# A nanobody against a Comamonadaceae 2'-5' RNA ligase

An arginine projects from one strand of this target, a 2'-5' RNA ligase from Comamonadaceae, placing a positive charge in a site rich in aromatic side chains. All structures and binding outcomes described here were computational predictions, and none was measured.

Target sequence: MAARRQLLIGLFPTREVQAKIETHRKEWLWPRGCSFPPLERLHLTLQYLDDQQEDAEQRLRAALAEVSTQPLELTLDRSCTWPNNVSVMQLSEHEGLRRLQRDITHVLLRAGFPLLVHVWTPHITIARHSEHAAGPTLRTPIRWTATEFRLVRSHFTSPFRHELLGSYPLH

Starting nanobody (VHH): QVQLVESGGGLVQAGGSLRLSCAASGIISGIYSMAWYRQDPGKQRALVARIDIVDNIYYDDSVKGRFTISRDNAKNTVHLQMNSLKPEDTAVYYCNANVDFLPDGYWGQGTQVTVSS

Folding the sequences together gives this model.
């Protein structure tokens, strides 16, 4: 089991996109016992890391500041429940998004951070423990202009919270 | 990247106990829950017990009161204490680690539990 604190590098939808995701999420028939990320914590994960001490965190922030890419025009075009009982919004293929994720992975590895390097499936988690949940077809794709990525510390406490550590504009 | 190693299976008489362990190694960030599944011949794997990162626990109705899932974060290990075992508990038990970015998560190779009458 992962530590009670983790670092997350991700794209966070705008309020408009959050509202569209919520409208779709409310159209599902959810089984009992699901947990739902609140709208402000909806995100597309680019990388996870273990929590870092202050000197390593400074090195991490410096590495992330080296990433340069244009704003991304993303499309959420479908949703499903994965075999691990996580219900997700999925994205149409986007080369710029894959390049951003790859570039983040490369700068972090060069800076000495051990990372998972494997096939990455971009998504936004909308529910966990959603066994057998099925939702309707997403009728209108949700468009999202991502203009920054964020470094966040996740605190797995009661209550759960995100601590914003840095924002990195896409130019 | 992540490896899951199960141990603790074996042959036991009805009414007995076993303790299954699943140790996770490698880069474990992003794991939100760990679970035990069972598989009967010719059937799909079925969830037996799950524990998530904030200690919410689920048990299948058939094992409630007999099985206890627990974790040891210092060793990145999850345990399934199986008490009052019945012949119908006979199956291969698999450890699973759930991560949001992998639809199937990580799986161990399984450990056989056999309960004789």
């Amino acid at each position: 089991m992962a530590a009670r604190r983790q670092l997350l590098i991700g794209l966070f939808p705008t309020r408009e996109v959050q509202a569209k995701i919520e409208t779709h999420r409310k159209e599902w028939l959810w089984p009992r016992g699901c947990s739902f990320p609140p709208l402000e914590r909806l995100h597309l994960t680019l990388q996870y890391l273990d929590d870092q001490q202050e000197d390593a965190e400074q090195r991490l922030r410096a590495a992330l500041a080296e990433v340069s890419t244009q704003p991304l025009e993303l499309t959420l075009d479908r949703s499903c429940t994965w075999p691990n009982n996580v219900s997700v919004m999925q994205l149409s293929e986007h080369e710029g998004l894959r390049r951003l994720q790859r570039d983040i992975t490369h700068v972090l590895l060069r800076a000495g951070f051990p990372l998972l390097v494997h096939v990455w499936t971009p998504h936004i988690t909308i529910a966990r423990h959603s066994e057998h949940a099925a939702g309707p077809t997403l009728r209108t794709p949700i468009r999202w202009t991502a203009t920054e990525f964020r470094l966040v510390r996740s605190h797995f406490t009661s209550p759960f919270r995100h601590e914003l550590l840095g924002s990195y504009p896409l130019h | 990247q992540v490896q899951l190693v199960e141990s603790g299976g074996g042959l036991v008489q009805a009414g007995g106990s076993l303790r299954l362990s699943c140790a996770a190694s490698g880069i474990i960030s992003g794991i939100y829950s760990m679970a035990w599944y069972r598989q009967d011949p010719g059937k799909q794997r079925a969830l037996v017990a799950r524990i998530d990162i904030v200690d919410n626990i689920y048990y299948d109705d058939s094992v409630k009161g007999r099985f206890t899932i627990s974790r040891d974060n210092a060793k990145n290990t999850v345990h399934l204490q199986m008490n009052s075992l019945k012949p119908e508990d006979t199956a291969v038990y698999y450890c699973n680690a759930n991560v949001d970015f992998l639809p199937d998560g990580y799986w161990g190779q399984g450990t056989q539990v056999t309960v004789s009458s």

Numbering runs sequentially along each chain, with no antibody scheme. Every mutation was in the nanobody, and each variant was compared with the parent sequence, the best design up to that point.

## CDR3 and its neighboring loops

Asp100Trp in CDR3 sent computed binding sharply down. The aspartate had formed a salt bridge with target Arg128 and hydrogen bonds with target Thr125 and, through its backbone, His123. The variant could not be placed reliably; a bulky, neutral indole probably suited this polar spot poorly.

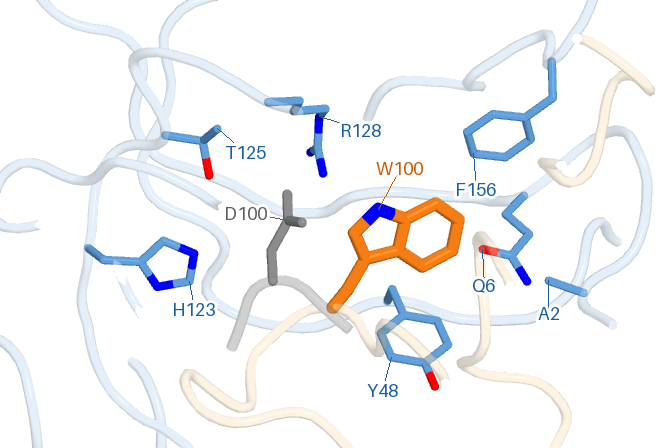
Asp100Trp near target His123, Thr125 and Arg128, with the old side chain gray, the new one orange and target residues blue. Here and below, any dashes link polar atoms that lie close in one sampled model; a bond that most other predictions lack is treated as absent in the text.

Asn98Lys with Phe101Val, both in CDR3, was computed to be unfavorable. Asn98 had hydrogen-bonded to target Asn84, while Phe101 lay against target Tyr48, Leu116 and His118. No dependable pose emerged, and either the longer, charged lysine or the smaller valine could have been responsible.

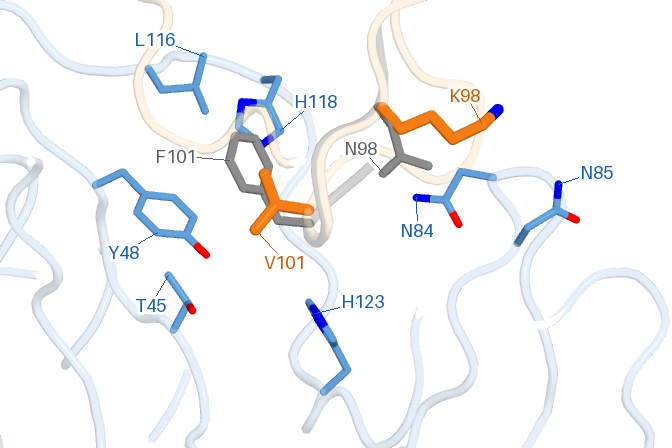
Asn98Lys and Phe101Val near target Tyr48, Asn84, Leu116 and His118.

Pro103Leu was expected to hurt. This CDR3 proline had rested on target Trp82 and shared a backbone hydrogen bond with target Asn84. The variant's placement was uncertain, but losing the rigid ring may have loosened the loop.

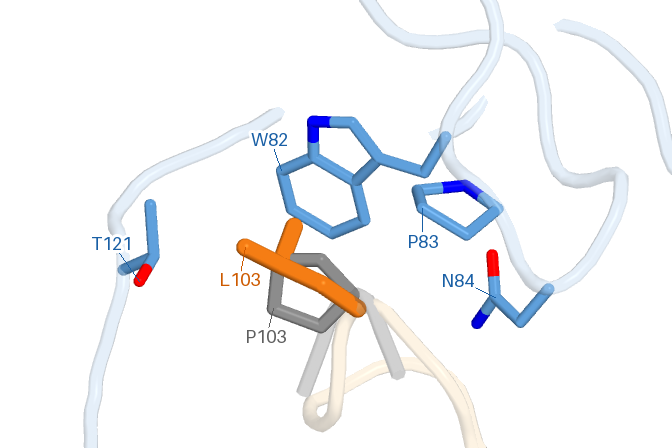
Pro103Leu beside target Trp82, Pro83 and Asn84.

Computed binding fell when Asp52Asn in CDR2 was paired with Phe101Gly. Asp52 had hydrogen-bonded to target His129, which an amide could in principle also do, whereas glycine removed Phe101's packing surface entirely. The pose was unresolved, and the two effects could not be separated.

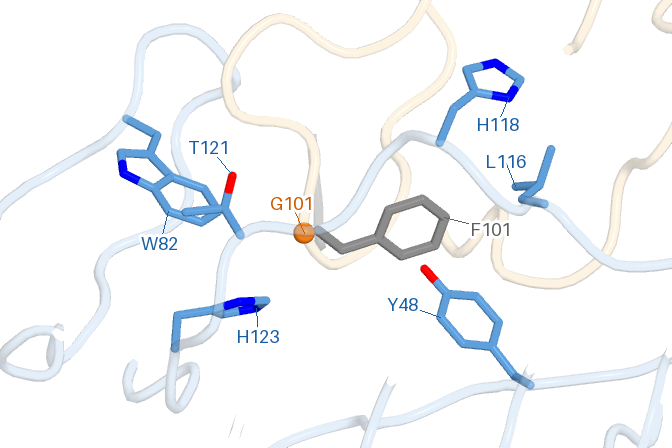
Phe101Gly near target Tyr48, Leu116 and His118.

## CDR2 and the surrounding contacts

Ile53Arg left computed binding about level, and the parent sequence stayed. Like isoleucine, the arginine lay against target Met1 and Phe156, plausibly using its long hydrocarbon stem. Elsewhere, hydrogen bonds from binder Tyr32 to target Tyr48 and from binder Asp100 to target Thr125 disappeared.

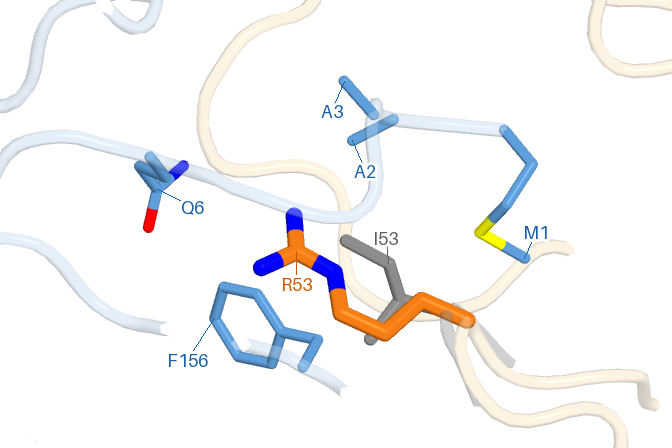
Ile53Arg beside target Met1 and Phe156.

Ile53Leu together with Asp100Leu was computed to be strongly unfavorable. The complex could not be modelled with confidence. The first swap was conservative, so suspicion fell on the second, which removed the charge facing target Arg128, although neither was tested alone.

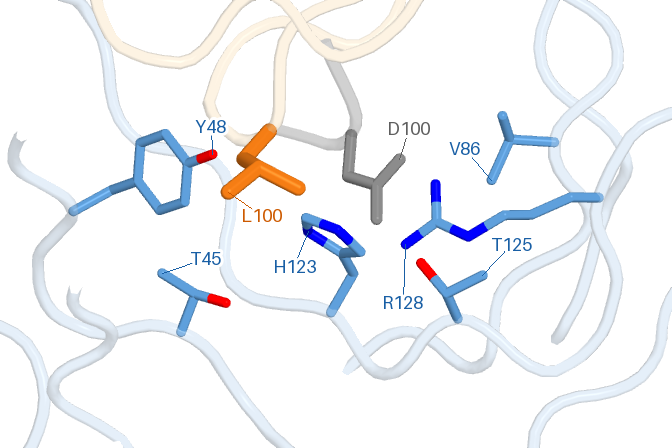
Asp100Leu near target His123, Thr125 and Arg128.

With Leu102Asp in CDR3, computed binding went down. Leu102 had hydrogen-bonded to target Asn84 through its backbone, which aspartate could also offer. The variant lacked a reliable pose, and the contacts did not explain the loss.

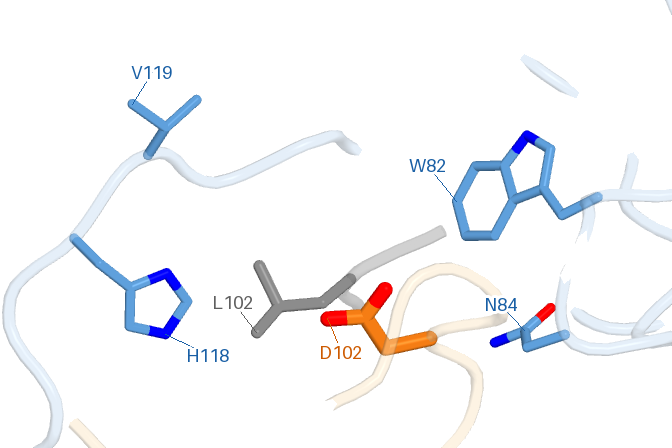
Leu102Asp, laid onto the earlier design's pose, near target Trp82 and Asn84.

Ile27Gln in CDR1 plus Arg50Lys in CDR2 was expected to hurt. Ile27 had nestled against target Pro114, Leu115 and Leu116, and Arg50 had contacted target His129 and formed a salt bridge with Glu131. No firm pose was found. Polarity on a greasy patch or lysine's shorter reach might each have mattered.

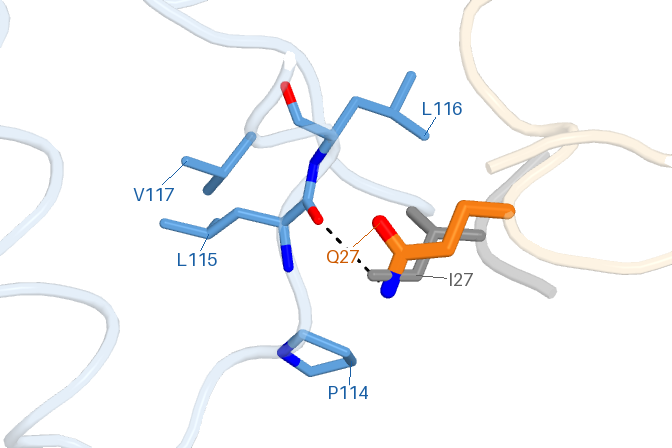
Ile27Gln beside target Pro114, Leu115 and Leu116.

Ile53Asp was computed to be unfavorable, and its placement remained uncertain. A short carboxylate probably could not cover target Met1 and Phe156 as isoleucine or the stem of arginine had.

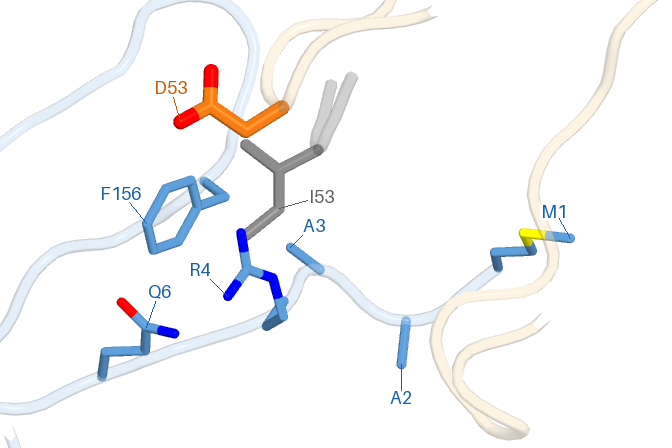
Ile53Asp near target Met1, Arg4 and Phe156.

## The CDR3 tip and the flanks of the site

Combining Asp100Leu with Phe101Gly lowered computed binding. The pair removed both the carboxylate facing target Arg128 and the ring against target Tyr48, leaving no trustworthy pose. Why the drop was smaller than in earlier variants lacking Asp100 was unclear.

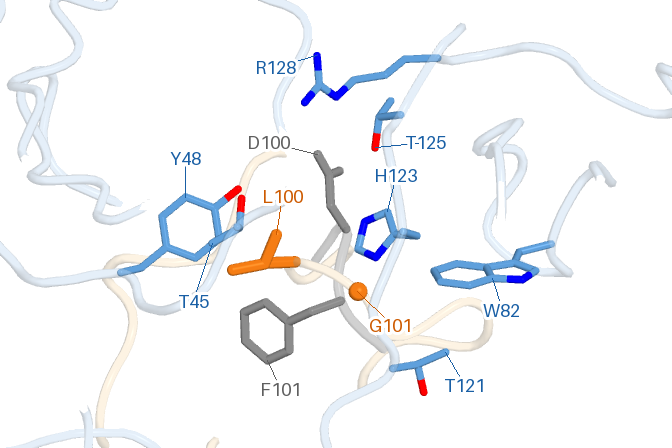
Asp100Leu and Phe101Gly, laid onto the earlier design's pose, near target Tyr48, Thr125 and Arg128.

Ile28Val in CDR1 with Gly105Ala in CDR3 raised computed binding, and this variant became the parent sequence. Ile28 had only grazed target Met1 and Ala2, and valine made no lasting contact. Ala105 brushed target Pro83 and Asn84, where glycine had made no steady contact.

The pose also shifted. Binder Ser29 gained a backbone hydrogen bond to target Gln6, and binder Tyr32 traded its hydrogen bond to target Tyr48 for packing on His129. Binder Arg71 left target Met1, and binder Asn98 lost a hydrogen bond to target Asn84. The benefit may have come from this reseating, with neither mutation creditable alone.

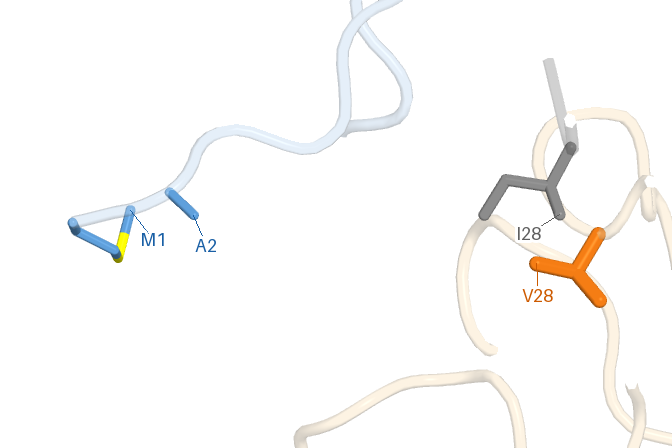
Ile28Val near target Met1 and Ala2.

Ala105Pro was computed to be roughly neutral, so alanine stayed. Proline pressed more fully against target Pro83 and Asn84, and binder Arg71 returned to target Met1, but the extra contact brought no predicted advantage.

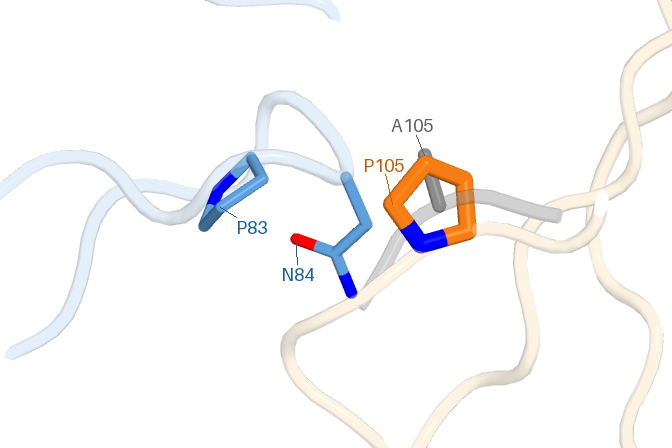
Ala105Pro beside target Pro83 and Asn84.

## Around the target's N-terminus and Tyr48

Ile53Arg, tried on the new parent sequence, was expected to help and was carried forward. Both side chains lay on target Phe156, and the new hydrogen bonds arose elsewhere: binder Tyr32 to the backbone of target Asn85, and binder framework Tyr37 to target Glu131. Since this mutation had earlier been neutral, its value probably depended on the shifted pose.

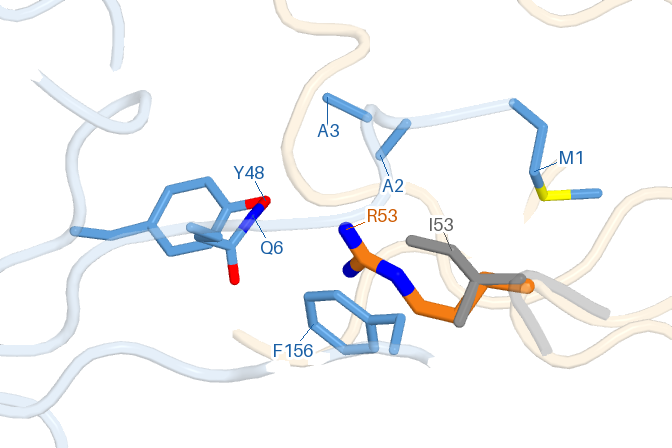
Ile53Arg near target Ala3, Gln6 and Phe156.

Computed binding hardly moved with Met34Phe in CDR1, which was not kept. Neither side chain touched the target consistently. A salt bridge appeared between binder Asp55 and target Arg4, without a net predicted gain.

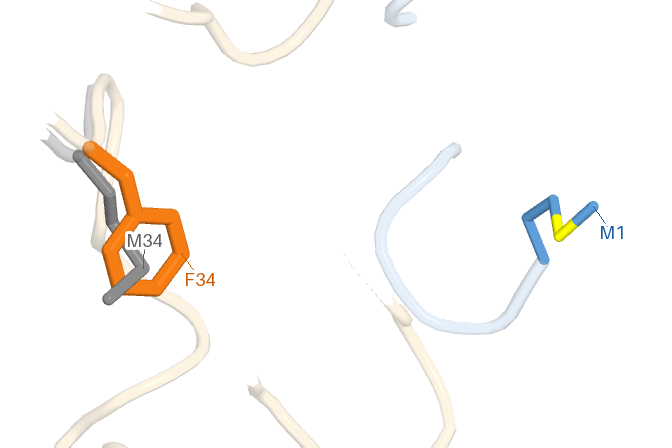
Met34Phe near target Met1.

Arg53Leu with Asp100Leu drove computed binding far down. Leu53 still lay on target Phe156 and also reached Ala2, but Leu100 only skimmed target Arg128 and nearby residues, with no salt bridge. Binder Tyr32 lost its contacts with target Asn84, Asn85 and Val86.

New contacts from binder Ile31 to target Met1 and Ala2, and from binder Asp55 to target Arg4, did not compensate. The lost charge pair was a likely cause, though giving up Arg53 may have contributed.

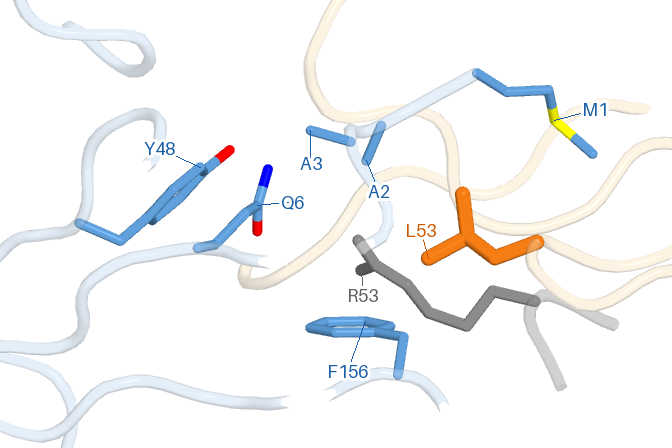
Arg53Leu near target Ala2 and Phe156.

Gly30Trp in CDR1 was computed to be favorable and was kept. Glycine had scarcely reached target Gln6 and Tyr48. Tryptophan packed against both, plus target Leu49 and Leu116, and hydrogen-bonded to target Asp50, apparently filling vacant space with a ring that also carries a polar NH.

Elsewhere, binder Val28 met target Met1, binder Ser29 formed a backbone hydrogen bond with target Ala3, and binder Tyr37 gained one to target Asn85.

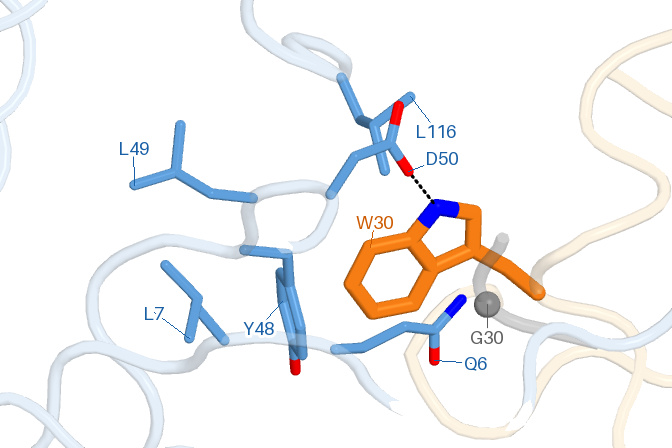
Gly30Trp among target Gln6, Tyr48, Leu49, Asp50 and Leu116.

## The complete interface

The best design carried Ile28Val, Gly30Trp, Ile53Arg and Gly105Ala. Its computed binding was far above that of the starting nanobody, and its interface was modelled with confidence.

Final sequence: QVQLVESGGGLVQAGGSLRLSCAASGIVSWIYSMAWYRQDPGKQRALVARIDRVDNIYYDDSVKGRFTISRDNAKNTVHLQMNSLKPEDTAVYYCNANVDFLPDAYWGQGTQVTVSS

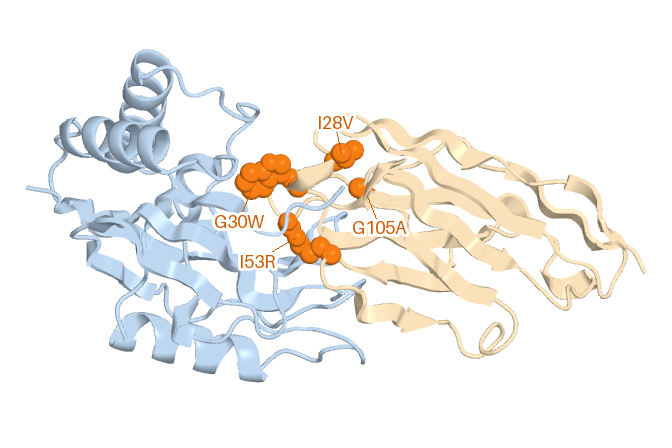
The whole final complex, with the target pale blue, the binder pale orange and side chains that differ from the start as orange spheres.

## What the target wants

The predictions favored a large aromatic side chain at binder position 30, covering target Tyr48, Leu49 and Leu116 while bonding to Asp50. They also favored aspartate at binder position 100 opposite target Arg128: every variant that replaced it lost computed binding. At binder position 53, arginine was preferred after the pose shifted, and in the final model it lay on target Phe156 and hydrogen-bonded to Gln6 and the Ala3 backbone.

The modelled interface also rested on CDR3 hydrogen bonds to target Asn84, largely through the backbone, with binder Pro103 on target Trp82 and binder Phe101 on target Tyr48. Binder Tyr32, Arg50 and Asp52 surrounded target His129.

The predictions argued against hydrophobic replacements for binder Asp100, aspartate at binder positions 53 or 102, and leucine in place of binder Pro103. Shrinking binder Phe101 also looked risky, although it was only tried alongside other mutations.